Target, nuclear transport factor 2 from Glarea lozoyensis: MATHDYAELARQFTQAYYEFLNGDVYKLAGVYRDNSMLTFESDSFLGASSIVEHYNKQKVEGKVVVPATQDAQPSNDQGGVIVLVTGLIEIHTPDEVQSFKFSQVFQLLQDAQGFFVFNDVFKLVYG

Starting antibody Fv, numbered sequentially along each chain: VH: QVQLVQSGGGVVQPGRSLKLSCLASGYTSDDYWMNWVKQRPGRGLEWIGRINPDNGEKHYNQDFKDRFTISRDKSKNTLYLQMNSLRPEDTAVYYCARSNGEGMSDWGQGTLVTVSS VL: DIQMTQSPSTLSASVGDRVTITCKASENIAIFLSWYQQKPGKAPKLLIYGIIFSHTGVPSRFSGSGSGTDFTLTISSLQPDDFATYYCGQNFGETFTFGQGTKVEVK

In silico complex, binder last:
């Protein structure tokens, strides 16, 4: 409880998160709760089931979400952690690879089952 | 300081039932689960299941779900393990443990159950 | 169900040795791995949680590492008090699973 290893926690969490996102997306249900909220390109989704179903609908053959950078800091004085990830979404087709920049913010909180994503904000970055 | 004091063990014949108790004190208002863990003599730890004491939600190891029931008396701050149709392989020390997202940080002293004719 | 496999089952070591115990999960359990120490006749004690974080009061010679499915507990310089059995545990989802344990005994 007294440790402030938020940067390492965030690194370990994001590594697992994107592995699930690029693989068996239904495992992400374990990192959300009924009160978690996703804002994805201005559309809002509430609760683990809705969020995971949305990410499942976002899967496209050849699509890989590639995190590149990550920073973290405390989000409150109760052990919450805010994490900013930037990276690329790559879509591989036989003819080409399309690449899109994204940013994603997580607010991690802790309950009796462990750390979970309370807020998730995902946005493509243009320009 | 969280303290878990266990009781209710003993020697019992096969086929009978036994109810173990775990009295909790000194805990904070943080969310937590209460767990039961089995350890046969000379063997490793085996998780039986857990209960969320606030909403009563339960999770079980499938190997125990048919014969063992976890419950709580919220007014007495006491956790129970009801063990039915006991078998010789149920001879073990049984621990209660309090867990949060970090894991099982607080443990009772253990209760010995001996199933013998 | 997620299985946790520890190795070795038994390890002989001397005071001052660097001891390494491994734990492998049958599937990715994210950060939900903990390590426990148990001495004969005593309840287990939590050592490490979230793969790398020390529980309060745990000596700094104990450290955790790994990711996803492969995890390691390291004791940098074994002390007389460290002869015990060690268990990993996973808490991903609705179940909890212990490894089978690793006994660290006097060489």
């Amino acid at each position: 409880m007294a440790t402030h290893d938020y940067a390492e926690l965030a690194r370990q969490f994001t590594q697992a998160y994107y592995e699930f996102l690029n693989g068996d997306v239904y495992k992400l249900a374990g990192v959300y709760r009924d009160n978690s909220m996703l804002t994805f390109e201005s559309d809002s989704f509430l609760g683990a089931s809705s969020i995971v179903e949305h990410y499942n609908k976002q899967k496209v053959e050849g699509k890989v979400v590639v995190p590149a950078t990550q920073d973290a800091q405390p989000s409150n004085d109760q052990g919450g952690v805010i994490v900013l990830v930037t990276g690329l979404i790559e879509i591989h087709t036989p003819d080409e690879v399309q690449s899109f920049k994204f940013s994603q913010v997580f607010q991690l909180l802790q309950d009796a089952q462990g750390f979970f994503v309370f807020n998730d904000v995902f946005k493509l970055v243009y320009g | 300081q969280v303290q878990l004091v266990q009781s209710g063990g003993g020697v019992v014949q096969p086929g009978r039932s036994l109810k173990l108790s775990c009295l909790a004190s000194g805990y904070t208002s943080d969310d937590y689960w209460m767990n039961w863990v089995k350890q046969r003599p000379g063997r490793g730890l085996e998780w039986i299941g857990r209960i969320n004491p606030d909403n009563g939600e339960k999770h079980y190891n499938q190997d125990f779900k048919d014969r063992f029931t976890i419950s709580r008396d919220k007014s007495k701050n006491t956790l129970y393990l009801q063990m039915n149709s006991l078998r010789p392989e149920d001879t073990a020390v049984y621990y209660c443990a309090r867990s949060n997202g970090e894991g099982m940080s607080d443990w009772g002293q253990g209760t010995l159950v001996t199933v013998s004719s | 169900d997620i299985q946790m496999t520890q190795s070795p089952s038994t390890l002989s070591a001397s005071v001052g040795d660097r001891v390494t115990i491994t734990c492998k999960a049958s599937e990715n359990i994210a950060i939900f791995l903990s390590w426990y120490q148990q001495k004969p006749g005593k309840a287990p004690k939590l050592l490490i949680y979230g793969i790398i974080f020390s529980h309060t009061g745990v000596p700094s010679r104990f450290s955790g590492s790994g990711s996803g499915t492969d995890f390691t507990l390291t004791i940098s310089s074994l002390q007389p008090d460290d002869f015990a059995t060690y268990y990993c545990g996973q808490n991903f989802g609705e179940t909890f699973t212990f490894g089978q344990g690793t006994k660290v005994e006097v060489k």

All structures and binding outcomes here are computed predictions, not measurements.

Step 1. Light F32 in CDR-L1 packs against target G114. What is the expected effect of F32->L?

Result: Binding is expected to improve greatly, making this the best design so far. L32 reaches both G114 and F115, while light N28, Y49 and I51 gain contacts with target A16, F115 and Q12, respectively. The smaller side chain probably lets the light chain settle closer.

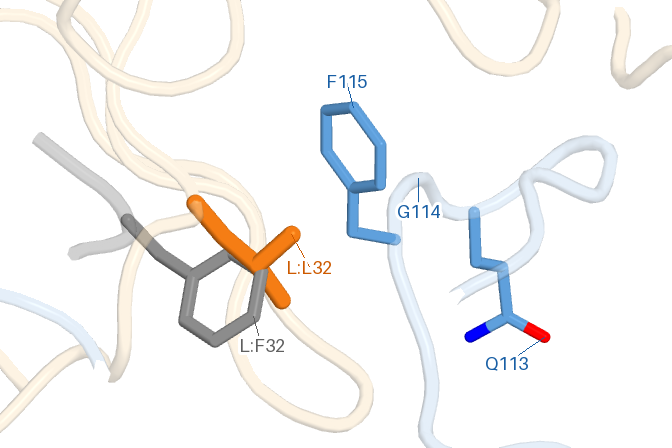
Light F32->L beside target Q113, G114 and F115, with the old side chain gray, the new one orange and the target blue. In every panel, a dashed line is a polar contact in that particular model; the text goes by what most predictions agree on, which may be fewer bonds.

Step 2. Heavy G101 in CDR-H3 makes a backbone hydrogen bond with target D111. Light I31 touches target L9, Q12, F13 and F115, and light F92 in CDR-L3 touches F20, G30 and V31. Do heavy G101->Q, light I31->S and light F92->L together damage binding?

Result: They do; predicted binding suffers badly, and no reliable pose emerges. Shrinking two side chains that cover hydrophobic patches may be responsible.

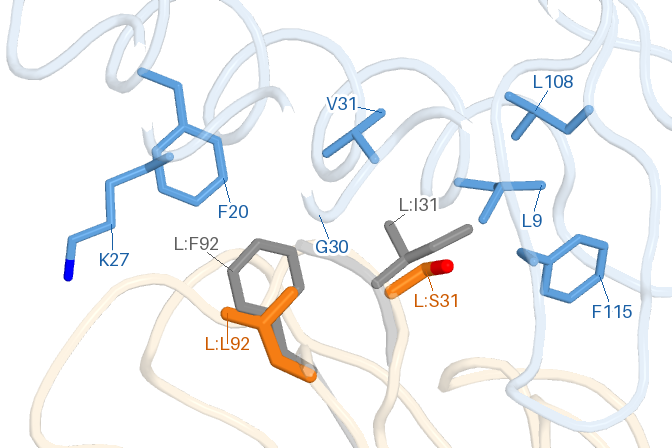
Light I31->S and F92->L, overlaid on the earlier pose near target L9, F20, V31 and F115.

Step 3. Heavy N100 in CDR-H3 grazes target D111, A112 and G114. Does N100->V tend to improve or spoil binding?

Result: It is predicted to spoil it severely, leaving the docking uncertain. Such faint contacts do not explain the loss.

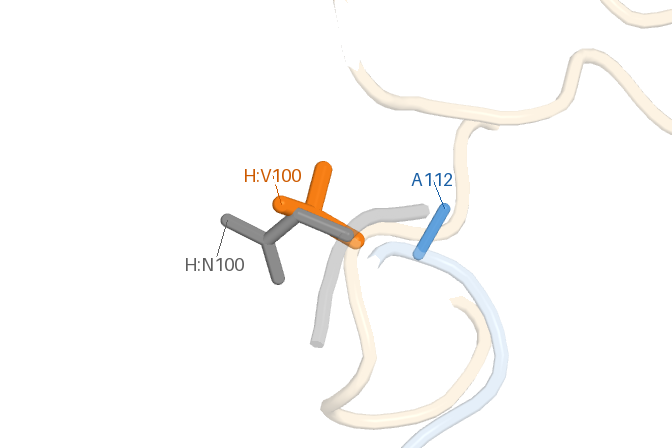
Heavy N100->V near target A112.

Step 4. Heavy G101 bonds to the backbone of target D111, light framework Y49 rests on F115, and light G50 in CDR-L2 brushes L9 and F115. True or false: combining heavy G101->S, light Y49->A and light G50->E weakens binding.

Result: True, predicted binding is far weaker, with no dependable pose. Removing a ring and placing a charge beside hydrophobic residues are both plausible causes.

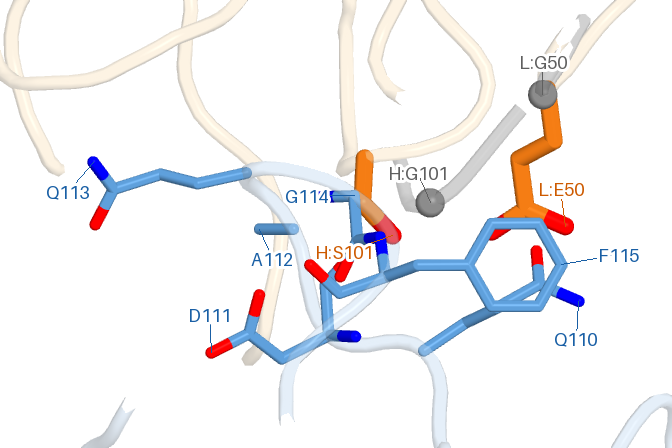
Heavy G101->S and light G50->E, overlaid on the earlier pose beside target Q110 to F115.

Step 5. Light N28 hydrogen-bonds to target E19 and the A16 backbone and touches F20. Light A30 skims A16 and F20, and light F53 in CDR-L2 lies against H4, Y6, L9 and F115. Does a variant with light N28->Y, A30->T and F53->P gain or lose affinity?

Result: It loses much of its predicted affinity and cannot be placed confidently. Tyrosine may crowd the target helix, or proline may distort CDR-L2.

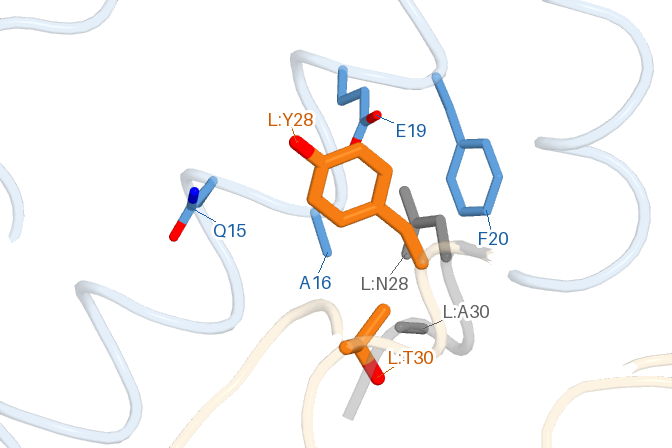
Light N28->Y and A30->T, overlaid on the earlier pose near target A16, E19 and F20.

Step 6. Heavy N100 and G101 sit by the target loop around D111, and light L32 contacts G114 and F115. Do heavy N100->V, heavy G101->S and light L32->Y enhance binding?

Result: Yes, predicted binding improves, and all three carry forward. The pose shifts: Y32 and heavy E102 hydrogen-bond to the target F115 backbone, S101 bonds to the A112 backbone, and light Y49 leaves F115. Tyrosine's hydroxyl offers a bond that leucine cannot, which may help. Since N100->V alone fared poorly, its effect seems to depend on its companions.

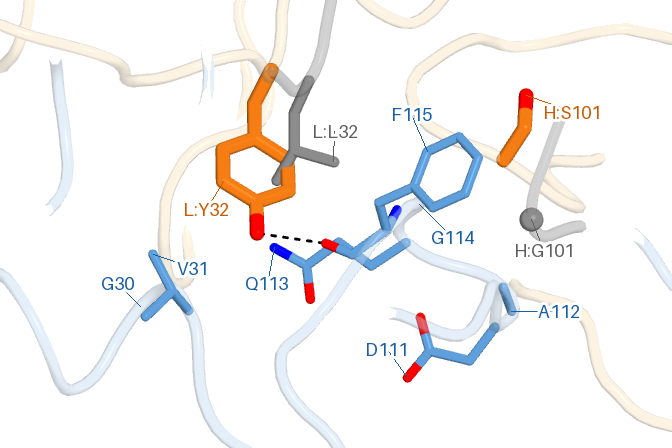
Light L32->Y and heavy G101->S with target G30, V31 and D111 to F115.

Step 7. Light Y49 now grazes target Q110, light F92 covers F20, K27 and G30, and the light G93 backbone bonds to Q113. What should light Y49->I, F92->Y and G93->A do to binding?

Result: They are expected to diminish it sharply, and no credible pose remains. Burying a hydroxyl at position 92 could be costly, though that swap is not tested alone.

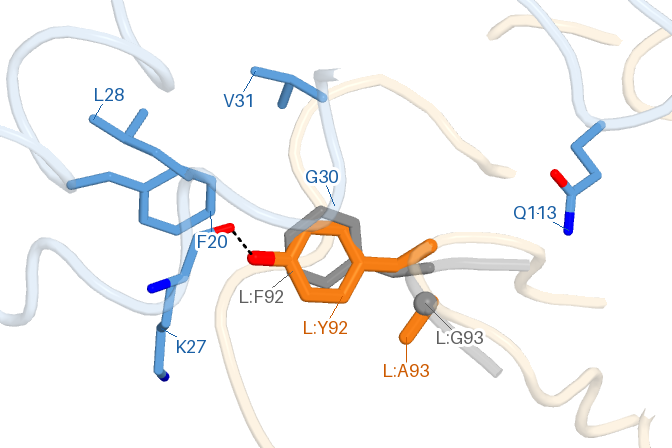
Light F92->Y and G93->A near target F20, K27, G30 and Q113.

Step 8. Heavy D31 in CDR-H1 touches target A112, while light Y49 and G93 still meet Q110 and Q113. Do heavy D31->N, light Y49->L and light G93->K harm binding?

Result: They do; modelled binding falls steeply, with no trustworthy placement. Removing an acid and adding a lysine makes the binder more positive, perhaps unfavorably near target K27.

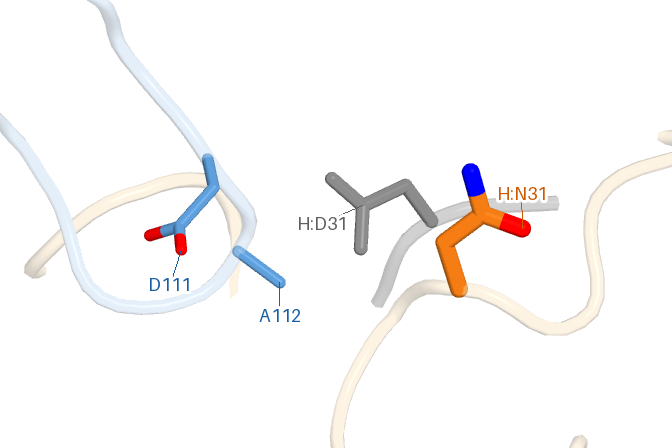
Heavy D31->N, overlaid on the earlier pose near target D111 and A112.

Step 9. Heavy Y32 in CDR-H1 brushes target A112, light I31 contacts L9, Q12, F13 and F115, and light I52 in CDR-L2 meets E8. Do heavy Y32->M, light I31->Y and light I52->H improve or spoil binding?

Result: The prediction is that they spoil it. Y31 and H52 hydrogen-bond to the backbones of target F115 and D5, but heavy S101, heavy E102 and light N91 lose their earlier bonds. The new bonds apparently do not repay the rearrangement.

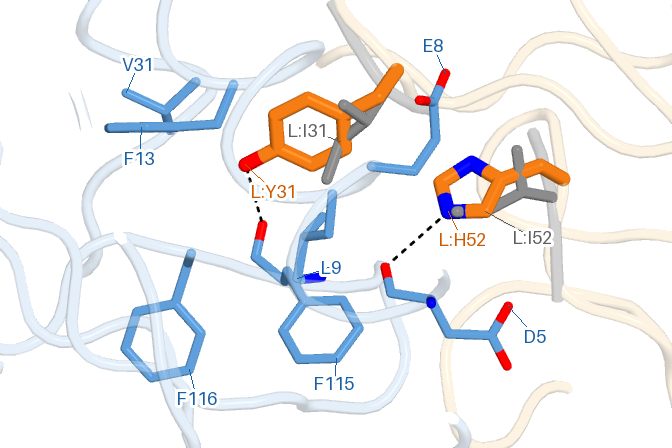
Light I31->Y and I52->H near target D5, E8, L9, F13 and F115.

Step 10. In CDR-H3, heavy S99 skims target A112, and heavy E102 touches G114 and bonds to the F115 backbone. Light F53 covers L9 and F115. True or false: heavy S99->T, heavy E102->D and light F53->L make a weaker binder.

Result: True, it is predicted to be weaker. The shorter D102 drops the F115 bond, and both L53 and light I31 lose target L9. Thinner hydrophobic cover may contribute.

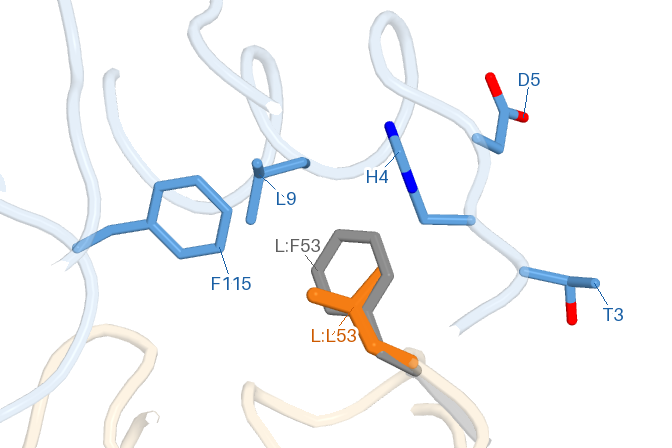
Light F53->L near target D5, L9 and F115.

Step 11. Heavy W33 in CDR-H1 rests on target A112, heavy S99 grazes it, and light F53 spans L9 and F115. Is affinity gained or lost with heavy W33->L, heavy S99->T and light F53->L?

Result: Neither; predicted affinity is about the same, and the swaps are not kept. L33 still touches A112, and L53 trades L9 for D5. Leucine seems an adequate substitute for both rings in this combination.

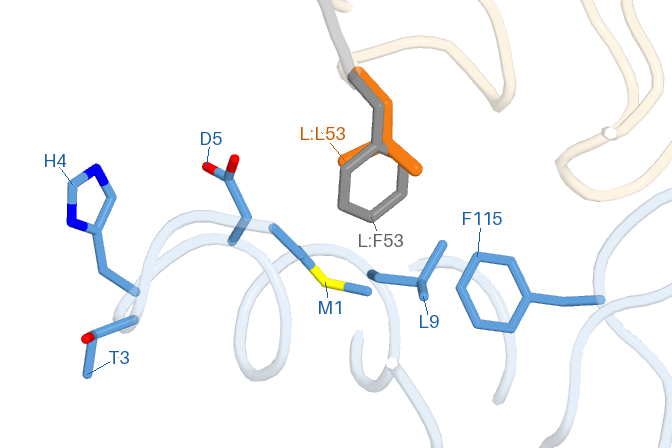
Light F53->L with target M1, D5, L9 and F115.

Step 12. Heavy G103 in CDR-H3 and light S54 in CDR-L2 make no lasting target contact, while light N91 in CDR-L3 touches Q113 and bonds to it through its backbone. Do heavy G103->A, light S54->L and light N91->S enhance binding?

Result: No, they greatly reduce predicted binding. None of the new residues holds the target, light G93 also releases Q113, and heavy E102 loses its F115 bond. Altered loop shapes may be involved, but the contacts do not single out a cause.

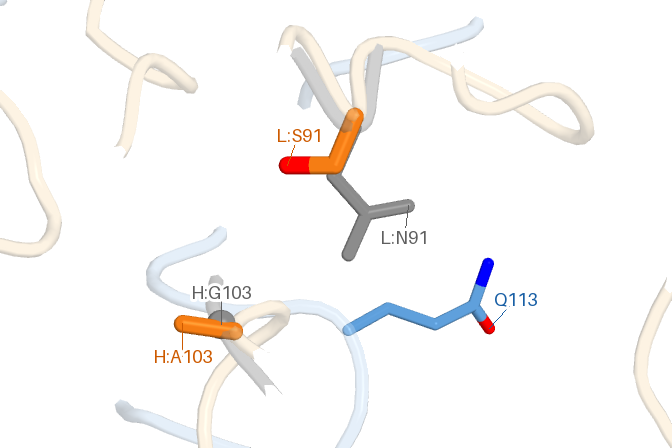
Light N91->S and heavy G103->A with target Q113.

Step 13. Heavy S101 bonds to the target A112 backbone, heavy E102 engages G114 and F115, and light G93 bonds to Q113. What is expected of heavy S101->T, heavy E102->D and light G93->L?

Result: They are expected to enhance binding, and this becomes the best design so far. T101 packs against target Q110, D102 keeps G114, and L93 reaches K27, whose long side chain offers a nonpolar surface. Heavy W33 also gains Q113. Added packing seems to outweigh the lost hydrogen bonds, including that of light N91 to Q113.

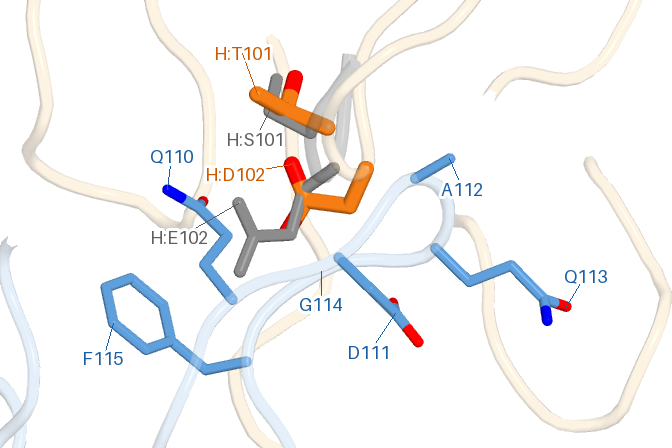
Heavy S101->T and E102->D beside target Q110 to F115.

Step 14. Light N28 bonds to target E19 and touches F20, light I31 contacts Q12, F13 and F115, and light I52 meets D5 and E8. Do light N28->R, I31->M and I52->L damage binding?

Result: They don't; predicted binding is stable, though the swaps are not adopted. R28 forms a salt bridge with E19, M31 moves to L9, and L52 keeps the same partners. The charge pairing may offset the packing lost at position 31.

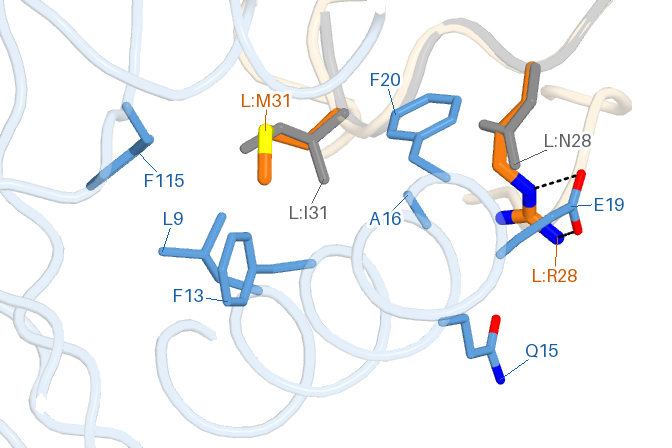
Light N28->R and I31->M near target L9, F13, E19, F20 and F115.

Step 15. Heavy R50 in CDR-H2 hydrogen-bonds to target Q113, light Y32 touches G114 and bonds to the F115 backbone, and light L93 rests on K27. Do heavy R50->K, light Y32->E and light L93->T improve or spoil binding?

Result: They spoil predicted binding badly. K50 only grazes Q113 and T93 lets go of K27. E32 keeps the F115 bond, so that bond alone seems insufficient; burying its charge may also hurt.

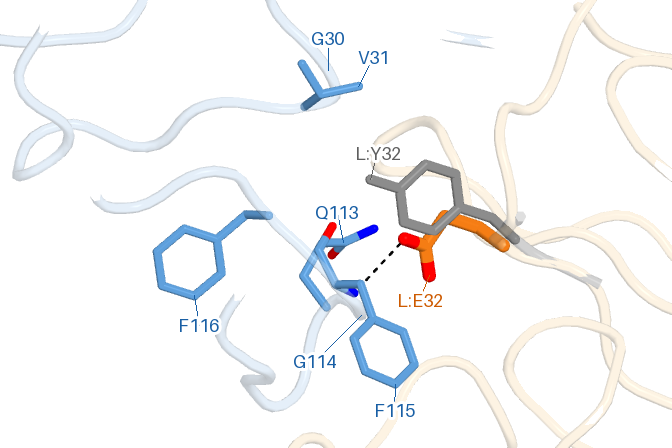
Light Y32->E near target V31, G114 and F115.

The best design overall comes from step 13 and is predicted to bind far better than the start, with a confidently modelled interface. It carries heavy N100->V, G101->T and E102->D, and light F32->Y and G93->L.

Final design: VH: QVQLVQSGGGVVQPGRSLKLSCLASGYTSDDYWMNWVKQRPGRGLEWIGRINPDNGEKHYNQDFKDRFTISRDKSKNTLYLQMNSLRPEDTAVYYCARSVTDGMSDWGQGTLVTVSS VL: DIQMTQSPSTLSASVGDRVTITCKASENIAIYLSWYQQKPGKAPKLLIYGIIFSHTGVPSRFSGSGSGTDFTLTISSLQPDDFATYYCGQNFLETFTFGQGTKVEVK

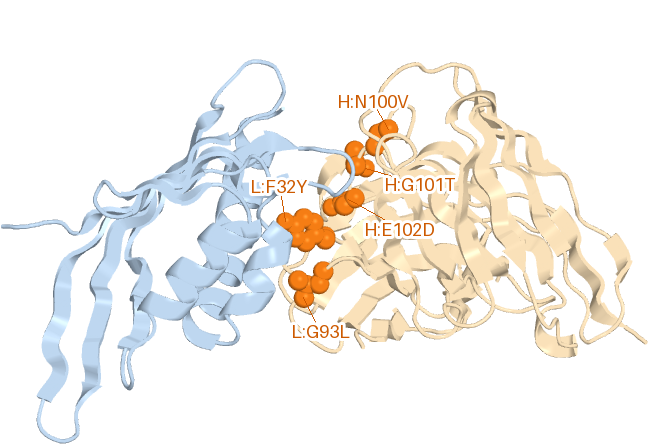
The final complex, with the target pale blue, the binder pale orange and side chains that differ from the start as orange spheres.

The predictions favor hydrophobic cover on the target's helices and F115: light I31 on F13 and F115, light F53 on L9 and F115, and light F92 and L93 around F20, K27 and G30. At light 32, leucine beats phenylalanine, and tyrosine, in combination with other swaps, joins packing to a backbone hydrogen bond.

They also favor matched polar partners: light E27 for target K27, asparagine or arginine at light 28 for E19, and heavy R50 for Q113. Along the target's Q110 to G114 stretch, heavy W33, T101 and D102 supply packing.

The predictions discourage small polar residues at light 31, acids at light 32 or 50, replacing light Y49 or F92, and heavy N100->V on its own. Most of these warnings come from grouped swaps, so they apply more firmly to the combinations than to any one residue.